# Substitutions in a nanobody against a Streptomyces AMIN-like domain-containing protein

The target is an AMIN-like domain-containing protein from Streptomyces.

Target sequence, possibly one domain of the protein: MPTARRALARFVAPAATALLATLVAAPAASAMPAGTIVETCDNICIDGVRAATHDGYDRIVFDLGTGTLPQVSITQSASPGYGMPSGETKNLAITGSSYLFAEFSPARAGDYAETNPVVKPFSLPTVKGVQYLYEQHSQPGFGISLNGPISRYNVFTLTSPNRVVIDIYR

Starting nanobody, numbered sequentially along its chain: EVQLVESGGGLVQAGGSLRLSCAASGSISGVLGMGWYRQAPGKQRVVVASIYDTGVTFYSNSVKGRFTISRDNAKNTVYLQMNSLKPEDTAVYYCWLLKDDGGEYWGQGTQVTVSS

The predicted pose of the binder on its target:
Amino acid sequence: MPTARRALARFVAPAATALLATLVAAPAASAMPAGTIVETCDNICIDGVRAATHDGYDRIVFDLGTGTLPQVSITQSASPGYGMPSGETKNLAITGSSYLFAEFSPARAGDYAETNPVVKPFSLPTVKGVQYLYEQHSQPGFGISLNGPISRYNVFTLTSPNRVVIDIYR
Amino acid sequence: EVQLVESGGGLVQAGGSLRLSCAASGSISGVLGMGWYRQAPGKQRVVVASIYDTGVTFYSNSVKGRFTISRDNAKNTVYLQMNSLKPEDTAVYYCWLLKDDGGEYWGQGTQVTVSS
């Protein structure tokens, strides 16, 4: 019986090492479910937003559903304030040094506010956060809070899958 | 570490009211906002209301005009006043805390049941 018996009795002893696994039961991941792609949106749905830093810029990506890509209008501002259709003035929840307000036309927010956090902080060098505002006349809007002054930015679309991209340079 | 302690859930008849509370403790520097999410049986967890350190509030369309969120910053406590309750408000309600670095924290949940 060559070395085969060396394992039997001594492998049972490592059961004491299993005492390291006092797992604190992590609560089941209560992460927000991924947004549902809504095929019923007139024109196209905005399904979500994400952002990441790159060398020399931060990139914001709006993930879109199927449909016709929207045009994107950008307004620059020094103030976090924006007007609601009700006539009320509101502020972005995340304040910064400067702001971009993006409006998609035509597009639909669909279930965005139900399935995504309205306010998304990103803690990137330039992009502090992105916030969904409201939709009026098939024109959903977002506010973007920035560190530092508005310098150069580029807005473009991609397909496969459909996306709107905003690159904000340092 | 952040701890969130919910209270105020229970059973109530339709048309009634409940007030939820959630107290935050532990590593609570840099809190950007607090709020409430809910999850009905067989459904995804969805936002109910949120409030931020700037005073900005958000309400889902299903609760506007019936629910009111408020915050006591000195106590690091968020409240949800739920009026005119309907059977479709039946869910587990979760306290939610957002830090300015994007960290999210969740309570254990409190059951709200609205009978017809």
């Amino acid at each position: 019986m060559p070395t085969a018996r060396r394992a039997l009795a001594r492998f049972v002893a490592p059961a004491a090492t299993a005492l390291l696994a006092t797992l604190v039961a992590a609560p089941a991941a209560s992460a927000m479910p991924a947004g549902t792609i809504v095929e019923t949106c007139d024109n196209i749905c905005i399904d979500g937003v994400r952002a990441a830093t790159h060398d020399g810029y931060d990139r914001i990506v709006f993930d879109l559903g199927t449909g016709t890509l929207p045009q994107v209008s950008i307004t620059q501002s020094a103030s976090p304030g924006y007007g609601m259709p009700s006539g009320e003035t509101k502020n972005l929840a995340i304040t910064g040094s400067s702001y971009l307000f993006a409006e998609f036309s035509p597009a639909r927010a669909g279930d965005y506010a139900e399935t995504n956090p309205v306010v998304k902080p990103f803690s990137l060098p330039t992009v502090k956060g992105v916030q969904y505002l409201y939709e009026q006349h098939s024109q959903p809007g977002f506010g973007i809070s920035l560190n530092g002054p508005i310098s150069r930015y580029n807005v473009f679309t991609l397909t496969s899958p459909n996306r709107v991209v905003i690159d904000i340079y340092r | 570490e952040v701890q969130l302690v919910e209270s105020g859930g229970g059973l109530v008849q339709a048309g009634g009211s409940l007030r939820l509370s959630c107290a935050a403790s532990g590593s609570i520097s840099g809190v950007l906002g607090m709020g409430w999410y809910r999850q009905a049986p067989g459904k995804q967890r969805v936002v109910v209301a949120s409030i931020y350190d700037t005073g900005v509030t958000f309400y889902s369309n299903s609760v506007k005009g019936r629910f009111t969120i408020s915050r006591d910053n000195a106590k690091n406590t968020v409240y949800l006043q739920m009026n005119s309750l309907k059977p479709e408000d039946t869910a587990v309600y979760y306290c939610w805390l957002l830090k300015d670095d994007g960290g999210e924290y969740w309570g254990q949940g409190t059951q709200v049941t609205v009978s017809s």

Every structure, gain and loss described here is computed rather than measured.

## Y52W/D101E

Should we expect the Y52W/D101E nanobody to bind worse than the starting design, our initial template?

Result: Yes, predicted binding is far worse. In the template, binder Y52 in CDR2 rests against target A93 and V119, while D101 in CDR3 makes a backbone hydrogen bond to target S123. The candidate has no reliable placement on the target, and we cannot separate the substitutions' effects. The template stays.

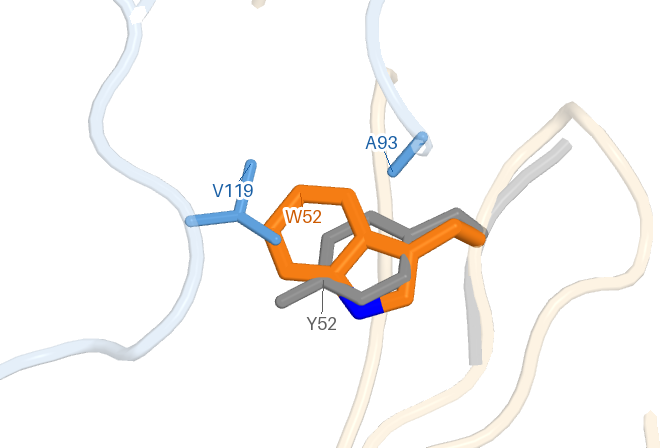
Y52W is overlaid on the earlier pose, with the old side chain gray, the new one orange, and target A93 and V119 blue. Only one of the repeated predictions is pictured each time, with dashes for its possible hydrogen bonds; only those that persist from model to model count as bonds in the text.

## L32W/G102A

Going by predicted binding, would we regret ordering L32W/G102A?

Result: Probably; modelled binding gets much worse. Binder L32 in CDR1 sits against target I94 and P121, and G102 in CDR3 grazes P121. The candidate yields no trustworthy complex, so we leave it behind. Both substitutions add bulk, and crowding at either site is plausible.

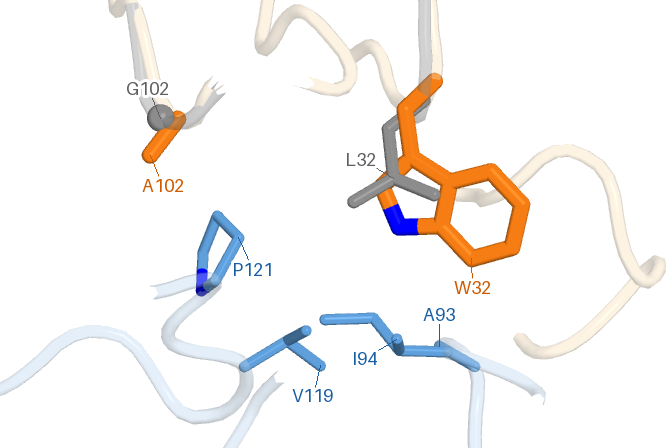
L32W/G102A is overlaid on the earlier pose beside target A93, I94, V119 and P121.

## Y52V/D101E

Does predicted binding rise after Y52V/D101E?

Result: No, it falls steeply, and the template stays. The contacts with target A93, V119 and S123 give way to an uncertain arrangement. Both a larger and a smaller residue at binder position 52 have now fared poorly, but each comes with D101E, which could itself be responsible.

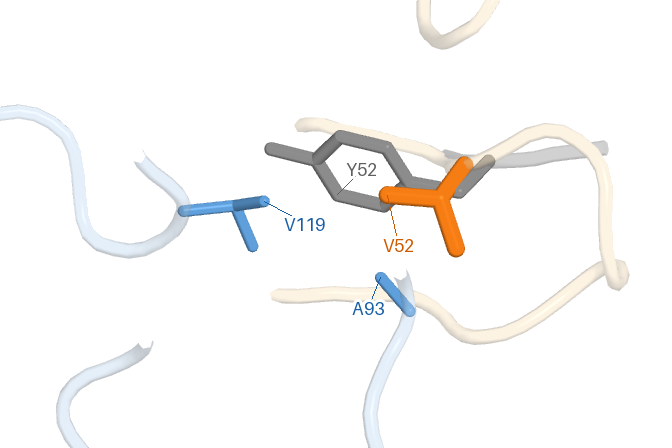
Y52V is overlaid on the earlier pose beside target A93 and V119.

## K99D/G102T

Does K99D/G102T push computed affinity up or down?

Result: Down, a long way, so neither substitution is kept. Both CDR3 residues only brush target P121 in the template, and the candidate cannot be placed reliably. Such light contacts explain little. Reversing a charge or replacing a flexible glycine might disturb the loop itself.

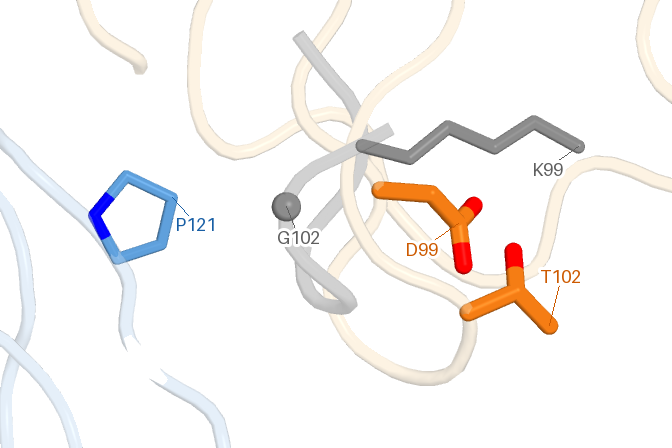
K99D/G102T is shown with target P121.

## F58D/L98F

Should F58D/L98F be expected to bind worse than the template?

Result: Yes, far worse in the prediction, and we set it aside. Binder F58 in CDR2 lies against target V118, and L98 in CDR3 against target P121. No dependable arrangement replaces these contacts. Aspartate puts charge beside a nonpolar side chain, and phenylalanine may fit poorly in leucine's place; either could hurt.

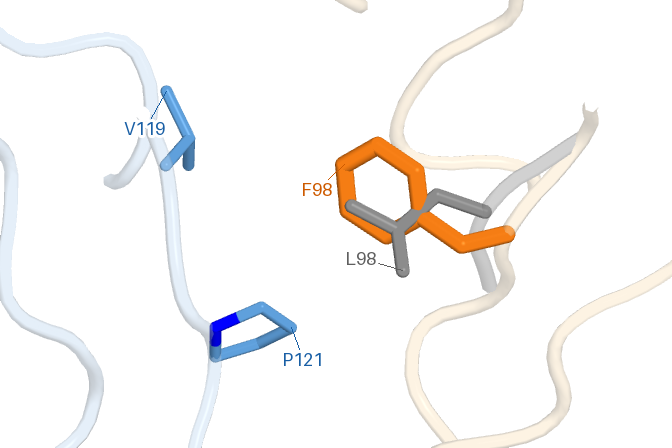
L98F is overlaid on the earlier pose beside target V119 and P121.

## D53S/T54Y

Is D53S/T54Y an order we would expect to regret?

Result: No, it improves predicted binding and becomes the template. In CDR2, binder D53 has no consistent contact, and T54 only skims target A93. Afterwards, S53 skims A93 while Y54 lies against target A93 and T95.

The nanobody also shifts. Its L32 gains target V119, and its Y52 trades target A93 for V118, including a hydrogen bond to that residue's backbone. The broad ring at position 54 plausibly covers surface that threonine cannot reach, though removing the neighbouring charge may also contribute.

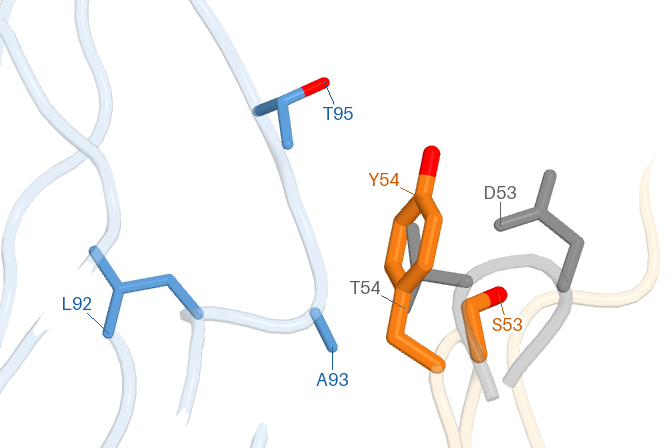
D53S/T54Y is shown with target L92, A93 and T95.

## L98A

Does modelled binding rise when we make L98A in this template?

Result: No, it falls sharply, so L98 stays. Binder L98 meets target P121, whereas the alanine candidate finds no convincing position. Here the substitution stands alone, suggesting that leucine's nonpolar reach toward the proline ring matters.

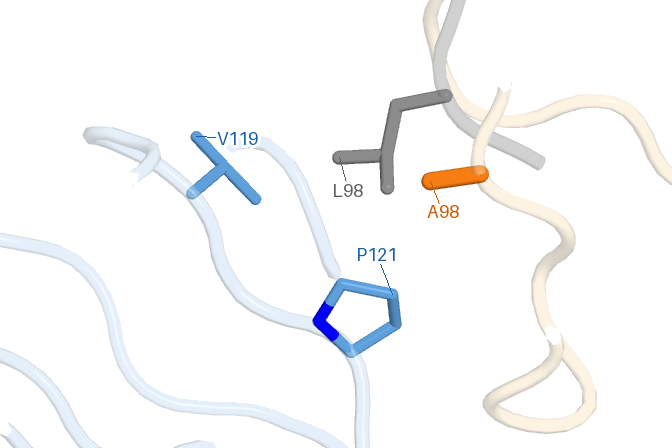
L98A is shown with target V119 and P121.

## S53N/G102N

Which way does S53N/G102N move predicted affinity?

Result: Up, and both substitutions join the template. Binder N53 touches target A93 as lightly as serine does, while N102 settles against target P121, which glycine only grazes. The nanobody shifts, and its framework V47 loses a backbone-to-backbone hydrogen bond with target E114. Fuller contact with P121 may explain the gain, but neither substitution is tested alone. Evidently position 102 need not be glycine.

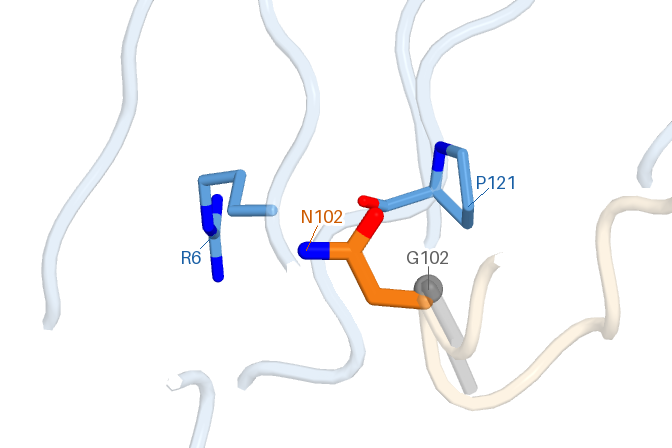
G102N is shown with target R6 and P121, with the old binder overlaid on the new pose.

## F58L/L98Y

Would you expect F58L/L98Y to bind worse than the template?

Result: Yes, computed binding is much worse, and the template stands. Binder F58 now lies against target A113 and V118, with L98 still at target P121. The candidate's placement is unresolved. Losing a ring at one site or adding one at the other could spoil the fit.

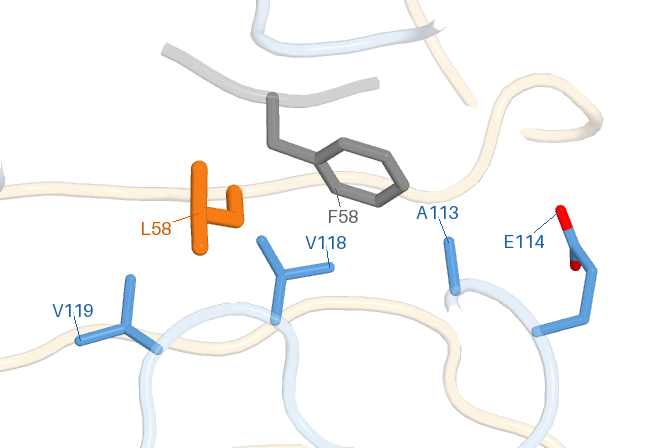
F58L is shown with target A113, E114, V118 and V119.

## F58L/L98V

Would the predictions make us regret ordering F58L/L98V?

Result: Probably; expected binding gets far worse, so we keep neither substitution. The same contacts with target A113, V118 and P121 are at stake, and again no credible complex emerges. Both new side chains are nonpolar but smaller, suggesting that hydrophobicity alone is insufficient at one or both sites.

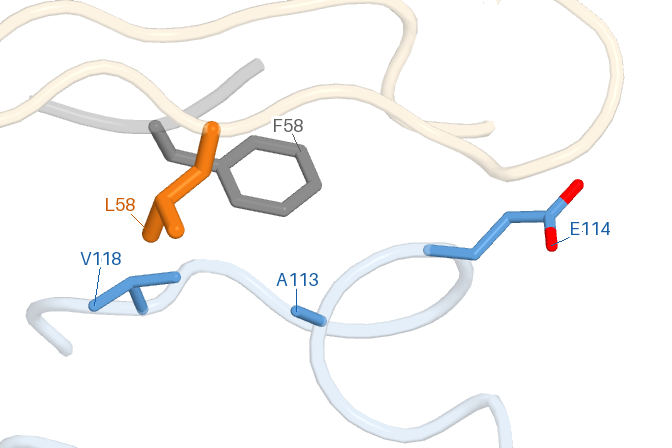
F58L is shown with target A113, E114 and V118.

## Y54L/V56T

Does computed binding rise with Y54L/V56T?

Result: No, it drops heavily, and the template stays. Binder Y54 covers target N91, A93 and T95, while nearby V56 lightly touches target N91, A93, V119 and Q131. The candidate's contacts cannot be assigned reliably. The cause could be the lost flat ring, the added polarity at position 56, or both.

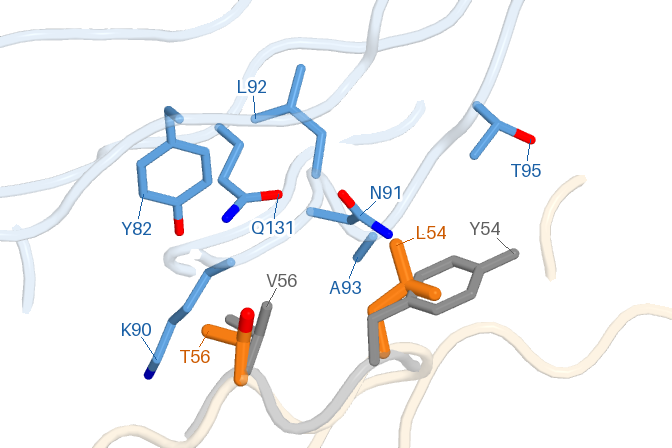
Y54L/V56T is overlaid on the earlier pose among target residues including N91, A93, T95 and Q131.

## Y52L

Does Y52L send modelled affinity up or down?

Result: Down, by a large margin, so we retain Y52. This binder tyrosine rests on target V119; with leucine, the nanobody has no well-defined placement. Tyrosine's ring, its hydroxyl or both may be needed, which also fits the earlier tryptophan and valine candidates.

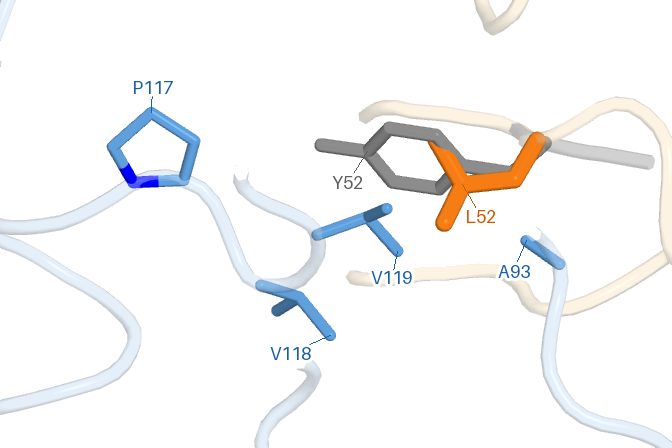
Y52L is overlaid on the earlier pose beside target A93, P117, V118 and V119.

## Y54F

Should we expect Y54F to bind worse than the template?

Result: Yes, predicted binding is worse, and tyrosine stays. Binder F54 keeps target A93 and T95 but loses N91. Elsewhere, binder V47 regains its backbone hydrogen bond with target E114, and binder Y52 regains target A93, without making up the loss. Since only a hydroxyl is removed, its reach or polarity probably helps here, although no hydrogen bond from it is identified.

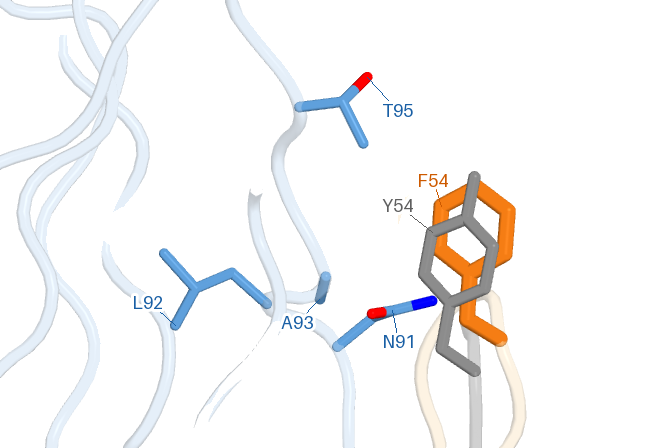
Y54F is shown with target N91, L92, A93 and T95.

## D100L

Is D100L something we would regret ordering, judging by computed binding?

Result: No, predicted binding improves greatly, and this becomes the template. Binder D100 in CDR3 makes a backbone hydrogen bond to target S123. L100 preserves that bond and adds contact with target I94 as the nanobody shifts. The likely benefit is that leucine can shield isoleucine's nonpolar surface from water, whereas a charged aspartate is costly to bury.

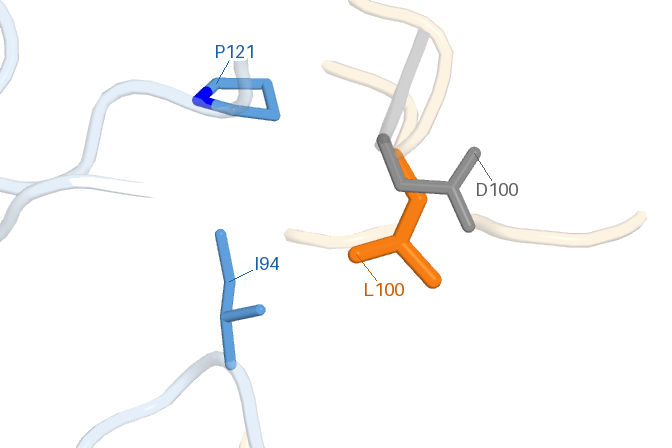
D100L is shown with target I94 and P121, with the old binder overlaid on the new pose.

## F58L

Does predicted binding rise after F58L alone?

Result: No, it falls a long way, and F58 stays. The binder's phenylalanine spans target A113 and V118, while the leucine candidate cannot be positioned with confidence. The broad ring seems important. F58L might therefore account for the earlier losses with L98Y and L98V, leaving their own effects unknown.

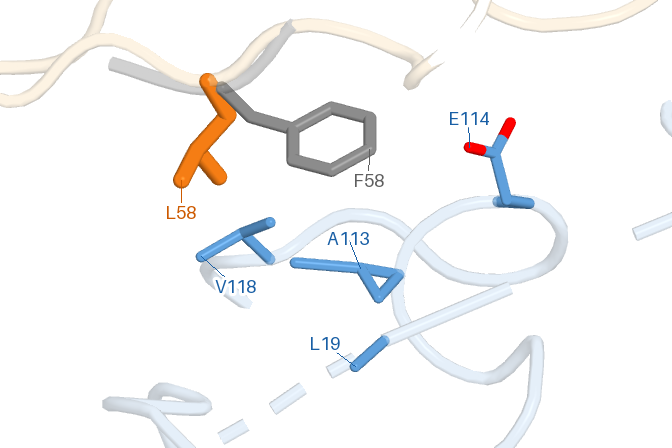
F58L is overlaid on the earlier pose beside target residues including A113, E114 and V118.

## D53N/T54Y/D100L/G102N

The best design overall carries D53N/T54Y/D100L/G102N. It is predicted to bind far better than the start, with a confidently modelled interface.

Final sequence: EVQLVESGGGLVQAGGSLRLSCAASGSISGVLGMGWYRQAPGKQRVVVASIYNYGVTFYSNSVKGRFTISRDNAKNTVYLQMNSLKPEDTAVYYCWLLKLDNGEYWGQGTQVTVSS

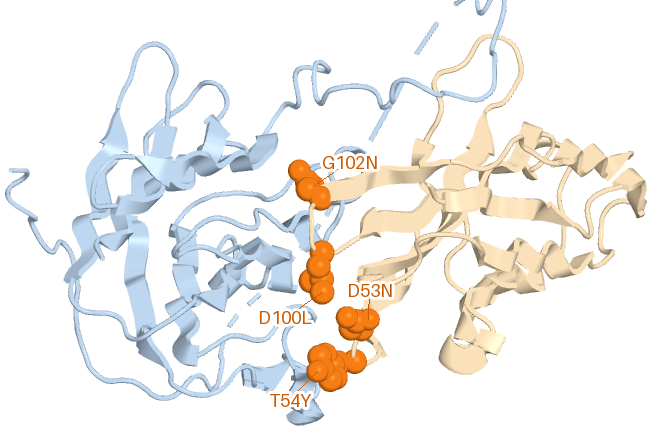
The whole final complex shows the target in pale blue and the binder in pale orange, with side chains that differ from the start as orange spheres.

What, then, does this target want from a binder? The predictions favor well-fitted coverage of a largely nonpolar surface. Around target I94 and P121, that means leucines: binder L98 at P121, L100 at I94, and L32 across both. Single substitutions support L98 and L100, while the evidence for L32 is less direct.

In CDR2, they favor aromatic rings: binder Y52 at target V118 and V119, with a hydrogen bond to the V118 backbone; Y54 at target A93 and T95; and F58 at target A113 and V118. Asparagine is accommodated at binder positions 53 and 102, beside target A93 and P121 respectively, though the benefit is seen only jointly.

The predictions argue against replacing Y52 or F58 with leucine, shortening L98 to alanine, removing the Y54 hydroxyl, or returning to aspartate at position 100. They favor keeping those side chains and the backbone hydrogen bond to target S123, while matching nonpolar surface with the appropriate size and shape.